The starting design is an 88-residue helical minibinder set against a VapC family toxin from a type II toxin-antitoxin system of an Ignavibacteria bacterium.

Target sequence: MQNILLDTHALLWFDQEPERFSPRVKKALCRKSATIFVSPVSLYELQRKLEIGKLPQAARLLENIDRRMVDYDFRFLPITARHAIVAARLDWDHRDPFDRLLVAQATEENCTIVSADQRFSQAGIHVMW

Starting binder sequence: MSEEEKKREEIKKQMKEIGKIFKEYLEKNPDKYSEEEKERLKKAIELLLSAKDVEFIGSKLRAELYEIVKKIEGFSEDAFLDVIFYRN

Computed backbone of the complex, before any changes:
Amino acid sequence: MQNILLDTHALLWFDQEPERFSPRVKKALCRKSATIFVSPVSLYELQRKLEIGKLPQAARLLENIDRRMVDYDFRFLPITARHAIVAARLDWDHRDPFDRLLVAQATEENCTIVSADQRFSQAGIHVMW
Amino acid sequence: MSEEEKKREEIKKQMKEIGKIFKEYLEKNPDKYSEEEKERLKKAIELLLSAKDVEFIGSKLRAELYEIVKKIEGFSEDAFLDVIFYRN
Repeated sequence: MQNILLDTHALLWFDQEPERFSPRVKKALCRKSATIFVSPVSLYELQRKLEIGKLPQAARLLENIDRRMVDYDFRFLPITARHAIVAARLDWDHRDPFDRLLVAQATEENCTIVSADQRFSQAGIHVMW
Repeated sequence: MSEEEKKREEIKKQMKEIGKIFKEYLEKNPDKYSEEEKERLKKAIELLLSAKDVEFIGSKLRAELYEIVKKIEGFSEDAFLDVIFYRN
């Protein structure tokens, strides 16, 4: 079984521009053994950006998020108290709390992160793009 | 014609071919899927035959269709990926 966690940008790309993924990512998203997760952190980030006018294209995804999750067979990966503590303790110079929560979730749930930001690999998790 | 236009036309041609493959597969294997899965597959087939993207295909059905395509001699996995991850 392979757990995949989409970062915020990857989720938006899947919804709107999936052709931009590499063949490696596309193949990973087609495996029978793959479980594809989305973090509530990404939804918080998208909604915030929509509220301040930075990502108007996110409105369609957010307005239909529950239906989109069902249609895509994506699962929400809940944020736990342990994830919050692990994120705070990461031996990683990157300070963005959203990215640190994603790493904590990926570490604790054994996920590979789909992200263009290769800094995630510095936190000791697998990254693909 | 630009390289982008050539690629777009090739993907549309491949969409229709893949749609025919999936339609035949569903017709030969009607009991393999739940009614909900059949409805999703029929909708995806209709879109593909019309050269329209398949934005609502889920990961489980996408994986099953990928396995079907891999069994077809002469049809490339890259063509399938181009079609399934294409947005108009």

The structures here are computed, and each gain or loss in binding is a prediction rather than a measurement.

The binder leans on the target with its third and fourth helices and the adjoining loops. Helix 3 and the loop before it run from the target's Arg68, Asp71, Tyr72 and Asp73 across to Phe14, Leu29, Cys30 and Lys32. Helix 4 and the tail lie over the target's Pro18, Glu19, Lys26 and Lys27, and also reach the patch around Cys30. Each trial makes one substitution in the incumbent, the best design so far.

## Trial 1: F85W

The binder's Phe85, in helix 4, nestles among the target's Phe14, Pro18, Lys26, Leu29 and Cys30, with a backbone hydrogen bond to Glu19. Tryptophan here is expected to hurt. It keeps the same packing partners but loses the hydrogen bond, perhaps because the larger ring nudges the backbone away.

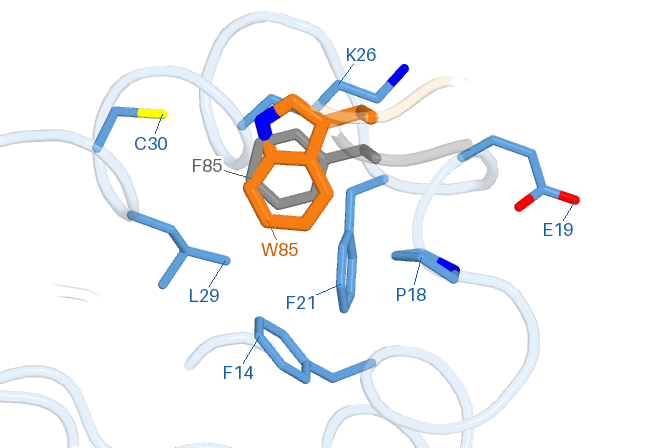
F85W, with the old side chain in gray, the new one in orange, and target residues including Phe14, Pro18, Glu19 and Cys30 in blue. Here and below, any dashes link polar atoms that lie close in one sampled model; only those that persist from model to model count as bonds in the text.

## Trial 2: Y66E

Tyr66, on the binder's helix 3, rests against the target's Cys30. Changing it to glutamate is expected to hurt badly, and the binder can no longer be placed reliably. A carboxylate is probably a poor replacement for a ring covering a fairly nonpolar side chain.

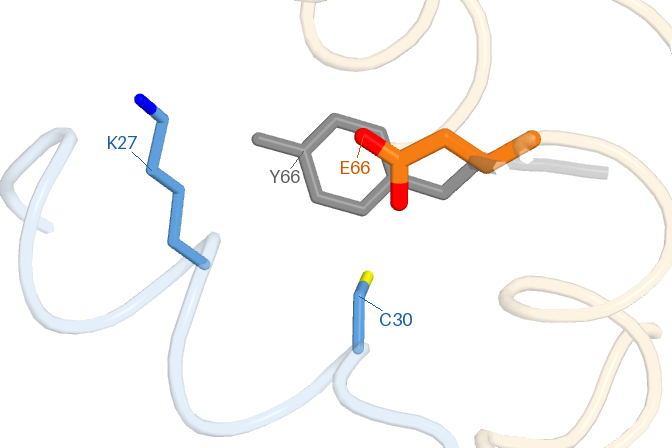
Y66E beside the target's Lys27 and Cys30.

## Trial 3: E77W

The binder's Glu77, in helix 4, only grazes the target's Lys27. The substitution is expected to hurt a great deal. With no dependable pose there are no new contacts to read, but a negative charge near the lysine may matter, or the bulky ring may not fit.

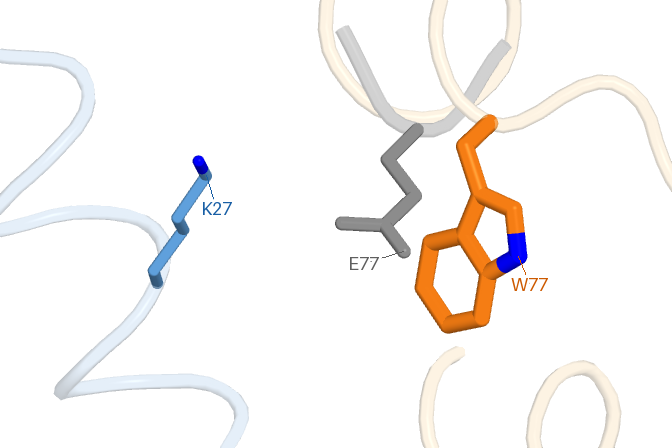
E77W near the target's Lys27, with the variant laid onto the earlier design's pose.

## Trial 4: A63D

Ala63, in the binder's helix 3, lies against the target's Lys32. Aspartate is expected to hurt severely. It merely brushes Cys30 and Lys32, forming no salt bridge. The binder's Ser59 and Glu77 gain contact, but its Arg62 lets go of the target's Phe14 and Leu29, and its Tyr66 leaves Cys30. A larger, charged group seems to unseat this stretch of helix.

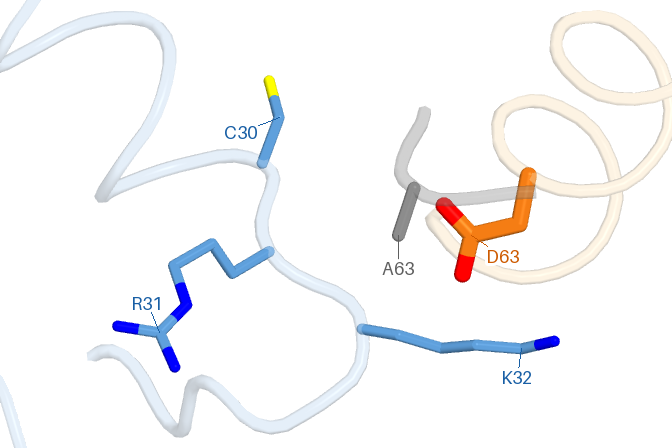
A63D with the target's Cys30, Arg31 and Lys32.

## Trial 5: Y86N

Tyr86, in the binder's tail, has no lasting contact with the target. Replacing it with asparagine is expected to hurt. The new side chain just reaches the target's Glu19, which does little to explain the loss.

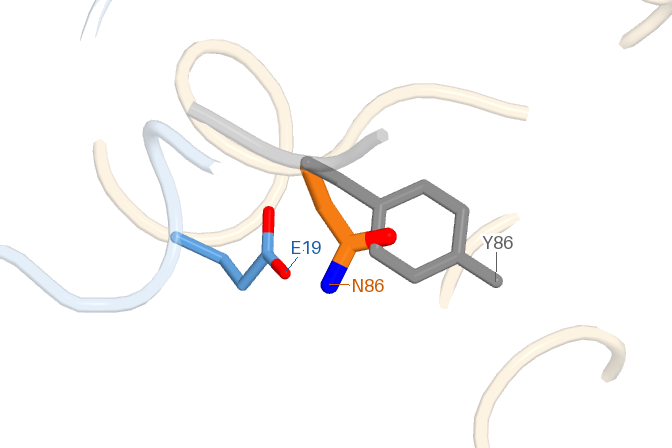
Y86N near the target's Glu19.

## Trial 6: R62G

From helix 3, the binder's Arg62 lies across the target's Phe14 and Cys30 and hydrogen-bonds to the backbone of Leu29. Cutting it back to glycine is expected to hurt greatly, and leaves the pose uncertain. The likely cause is losing packing and hydrogen bond together, and glycine may also loosen the helix.

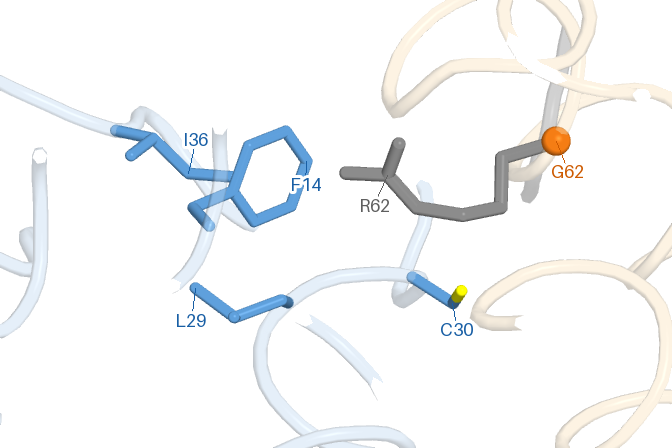
R62G with the target's Phe14, Leu29, Cys30 and Ile36.

## Trial 7: Y66W

This time the binder's Tyr66, against the target's Cys30, becomes tryptophan. That is expected to hurt, though less than glutamate. Trp66 finds no stable partner, although the binder's Ser59 gains a hydrogen bond to the target's Asp73 and its Glu77 settles against Lys27. An aromatic ring appears preferable to a charge here, with tyrosine's shape the better fit.

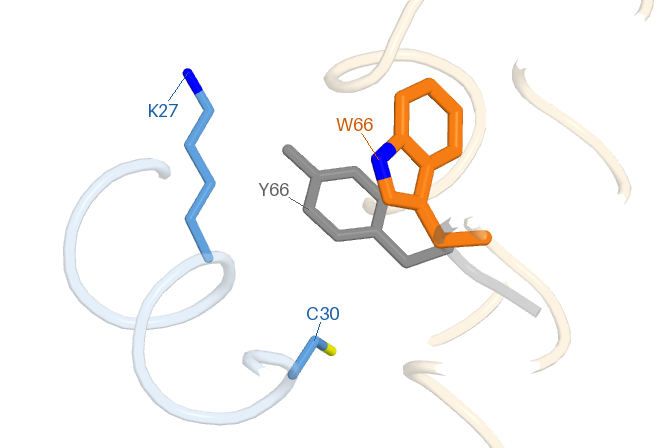
Y66W beside the target's Lys27 and Cys30.

## Trial 8: K60G

The binder's Lys60, in helix 3, hydrogen-bonds through its backbone to the target's Asp73. Glycine is expected to make little difference, so the incumbent stays. Gly60 bonds to the backbone of the target's Asp71. Meanwhile the binder's Arg87 picks up the target's Asp15 but nears the positive Arg68, and its Arg62 loses Phe14. These shifts may roughly cancel.

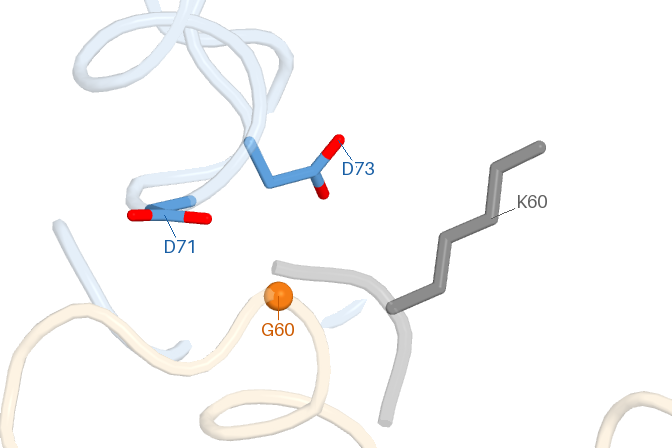
K60G with the target's Asp71 and Asp73, the old binder laid onto the new pose.

## Trial 9: E24K

Glu24 sits on the binder's helix 1, out of contact with the target. Reversing its charge is expected neither to help nor to hurt, and the change is not kept. Hydrogen bonds appear elsewhere, to the backbones of the target's Asp71 and Asp15, but Lys24 is presumably too remote for its charge to count.

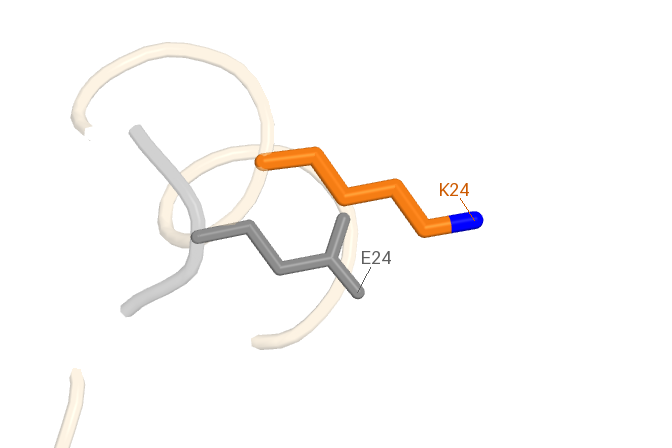
E24K, with no target residue close enough to draw.

## Trial 10: R87I

Arg87, in the binder's tail, leans on the target's Pro18. Isoleucine is expected to hurt sharply, and no trustworthy pose emerges. A short, branched hydrocarbon may lack the reach and polarity needed beside the target's acidic Asp15 and Glu19.

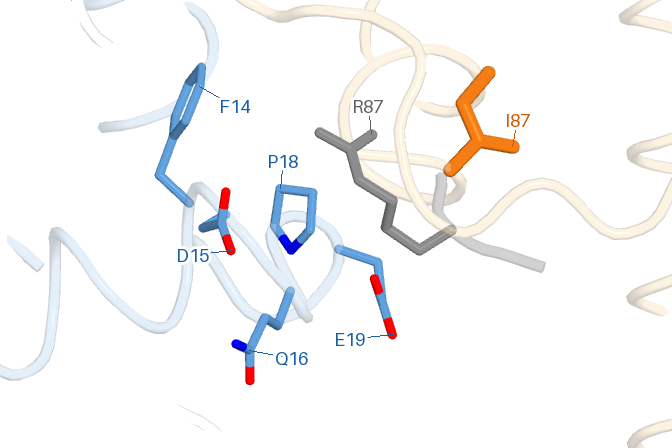
R87I near the target's Asp15, Pro18 and Glu19, with the variant laid onto the earlier design's pose.

## Trial 11: E77Y

Tyrosine now replaces the binder's Glu77, at the fringe of the target's Lys27. This is expected to hurt badly. Tyr77 holds no contact with the target. Both aromatic substitutions remove the acid, which suggests that attraction to Lys27 is worth more than the light contact implies, though added bulk could also be responsible.

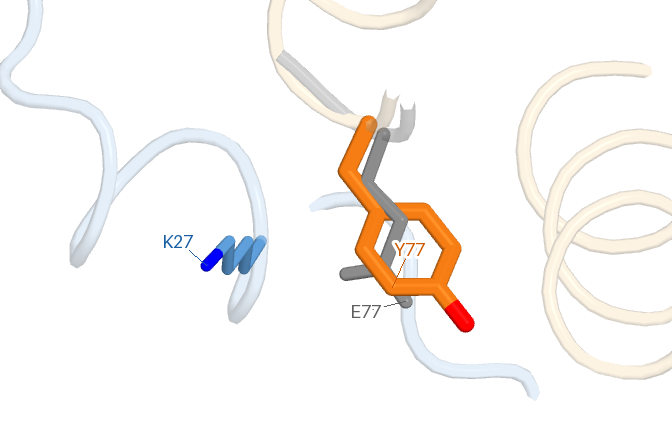
E77Y near the target's Lys27.

## Trial 12: A63E

The binder's Ala63, next to the target's Lys32, becomes glutamate. The change is expected to hurt heavily, with no convincing placement of the binder. Glutamate suits helices better than aspartate does, so the shared problem is more likely size or charge at a close approach. A nearby lysine does not guarantee a salt bridge.

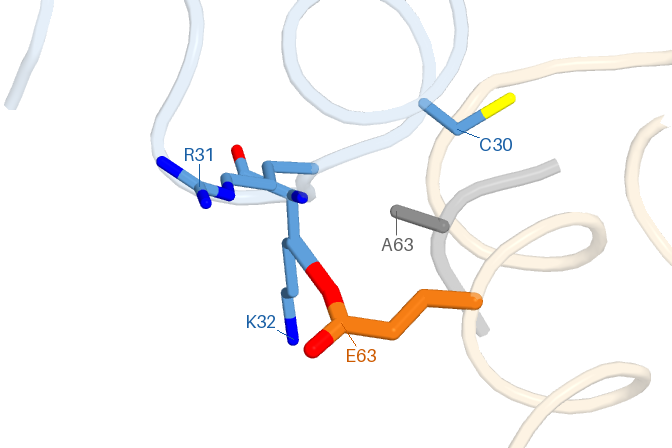
A63E with the target's Cys30, Arg31 and Lys32.

## Trial 13: R40Y

Arg40, on the binder's helix 2, does not engage the target. Tyrosine in its place is expected to hurt. It makes no contact either, while the binder's Arg87 gains a hydrogen bond to the target's Asp15 backbone and approaches Arg68. Those shifts also accompany the neutral K60G, so the cause is unclear.

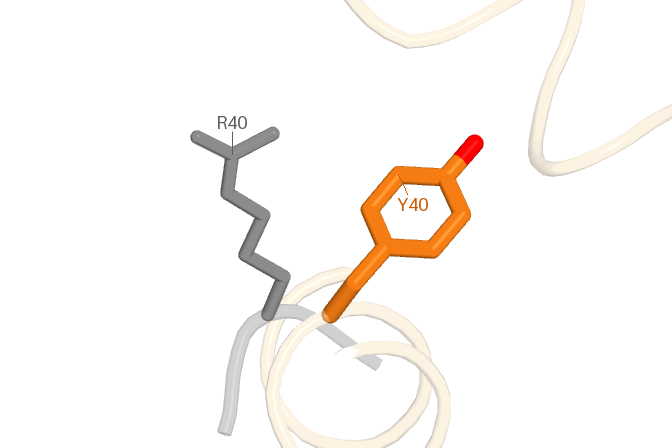
R40Y, with the old binder laid onto the new pose and no target residue close enough to draw.

## Trial 14: L81Q

The binder's Leu81, in helix 4, lies along the target's Lys26 and Lys27. Glutamine is expected to hurt greatly, and the complex loses any well-defined arrangement. Lysines have long hydrocarbon stems, and leucine probably covers them better than a polar amide can.

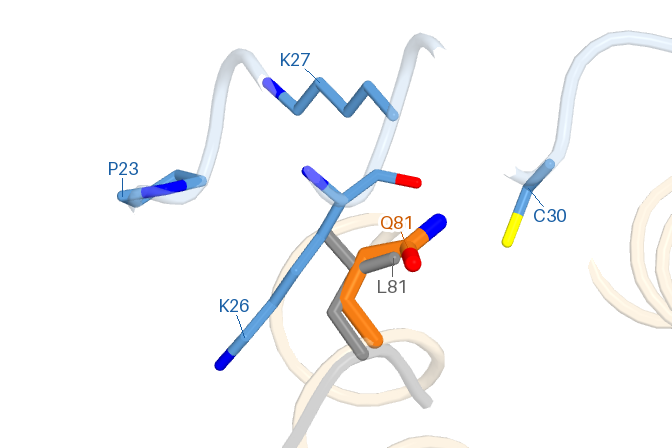
L81Q with the target's Pro23, Lys26, Lys27 and Cys30.

## Trial 15: E55K

Glu55, in the binder's loop before helix 3, forms a salt bridge with the target's Arg68. Switching it to lysine is expected to help a great deal, and this design becomes the incumbent.

Lys55 forms a salt bridge with the target's Asp15, hydrogen-bonds to that residue's backbone, and lies against both Asp15 and Tyr72. The binder's neighboring Phe56 now meets Tyr72 as well. There are costs: Lys55 is near the like-charged Arg68, and the binder's Phe85 loses its backbone bond to Glu19. Apparently a charge pair supported by packing and hydrogen bonding outweighs both these and the original bridge.

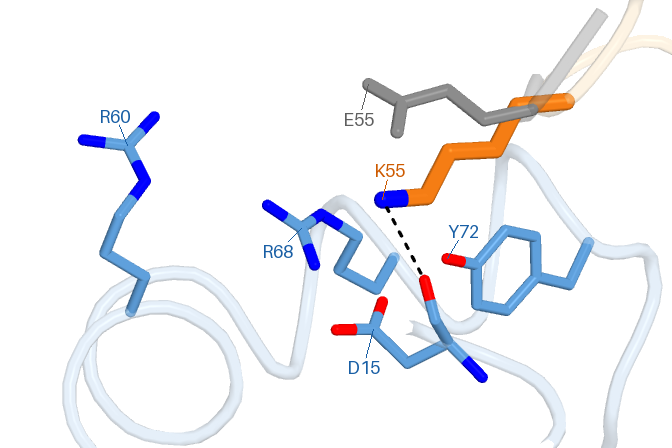
E55K with the target's Asp15, Arg60, Arg68 and Tyr72.

## Trial 16: I18F

With Lys55 in place, the binder's Ile18, a helix 1 residue that does not contact the target, becomes phenylalanine. The substitution is expected to help, and it joins E55K in the incumbent. Phe18 also stays off the target, so the contacts give no explanation. Better packing within the binder is one possibility.

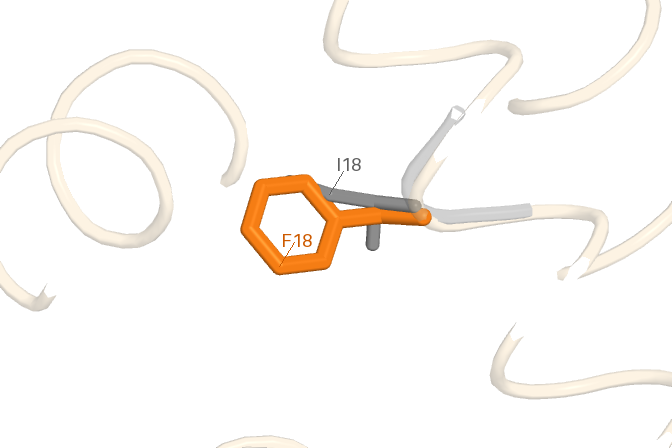
I18F, with no target residue near enough to show.

## Trial 17: I68M

The binder's Ile68 belongs to helix 3 but has no persistent target contact. Methionine is expected to hurt. It too makes no contact, leaving only the guess that a more flexible side chain supports the helix less well.

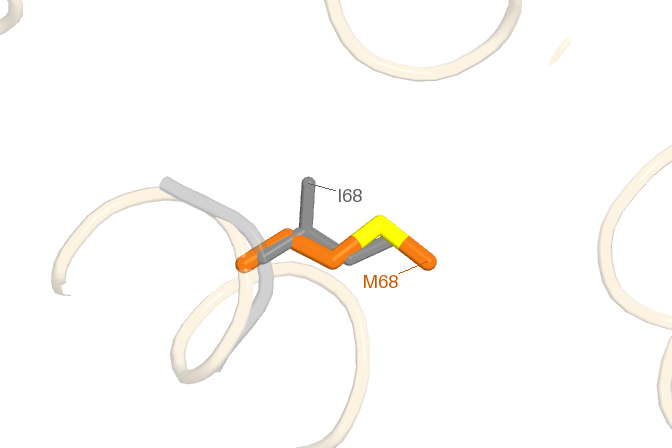
I68M, with no target residue close enough to draw.

## Trial 18: L61V

Leu61, in the binder's helix 3, lightly brushes the target's Asp73. Predicted binding is about the same with valine, and the incumbent keeps leucine. The shorter side chain loses that glancing contact, which presumably contributes little.

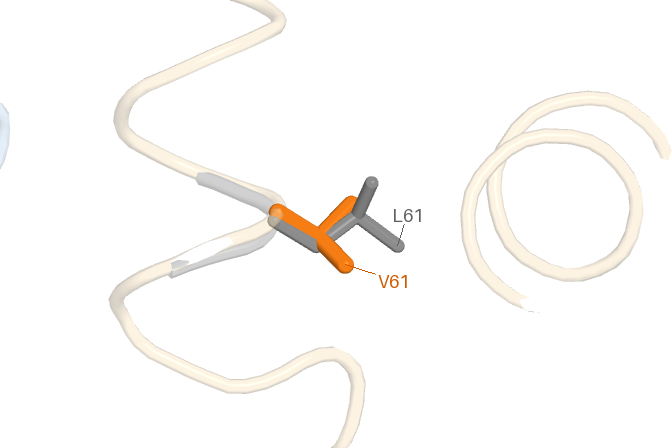
L61V, with no target residue near enough to show.

## Trial 19: S59A

The binder's Ser59, early in helix 3, hydrogen-bonds through its backbone to the target's Tyr72 and Asp73, and through its hydroxyl to the Asp73 backbone. Alanine is expected to leave binding essentially unchanged and is not adopted. Ala59 retains the main-chain bonds, so the hydroxyl looks dispensable.

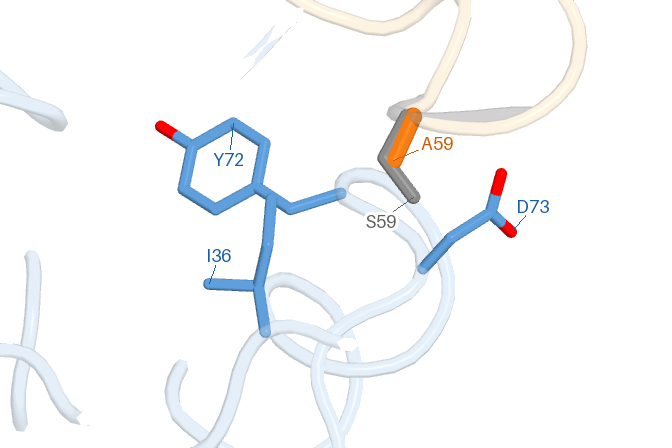
S59A with the target's Ile36, Tyr72 and Asp73.

## The final design and what the target favors

The best design is E55K/I18F, predicted to bind far better than the start, with a confidently modelled interface.

Final binder sequence: MSEEEKKREEIKKQMKEFGKIFKEYLEKNPDKYSEEEKERLKKAIELLLSAKDVKFIGSKLRAELYEIVKKIEGFSEDAFLDVIFYRN

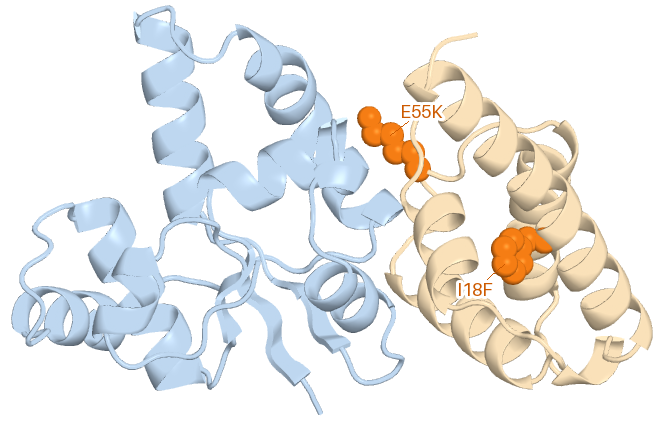
The final complex, with the target in pale blue, the binder in pale orange and the E55K/I18F side chains as orange spheres.

The predictions favor lysine at binder position 55, reaching the target's Asp15 and sharing Tyr72 with the binder's Phe56. Binder positions 58 to 60 hold the target's Asp71 to Asp73 largely through backbone hydrogen bonds, and smaller side chains are individually tolerated at 59, 60 and 61.

Around the target's Phe14, Leu29, Cys30 and Lys32, the favored binder residues are a long, hydrogen-bonding arginine at 62, a small alanine at 63 and tyrosine at 66. The binder's Glu64, never varied, also pairs with Lys32 in the final model. Along helix 4 and the tail, the preferences are glutamate at 77, now salt-bridged to the target's Lys27, leucine at 81 against the lysine stems, phenylalanine at 85 in the nonpolar patch, and arginine at 87 beside Pro18. Away from the interface, the predictions prefer Phe18, Arg40, Ile68 and Tyr86 in the binder, for reasons the contacts do not reveal.

They disfavor acids at binder positions 63 and 66, tryptophan at 66 and 85, aromatic rings at 77, glycine at 62, a polar amide at 81 and isoleucine at 87.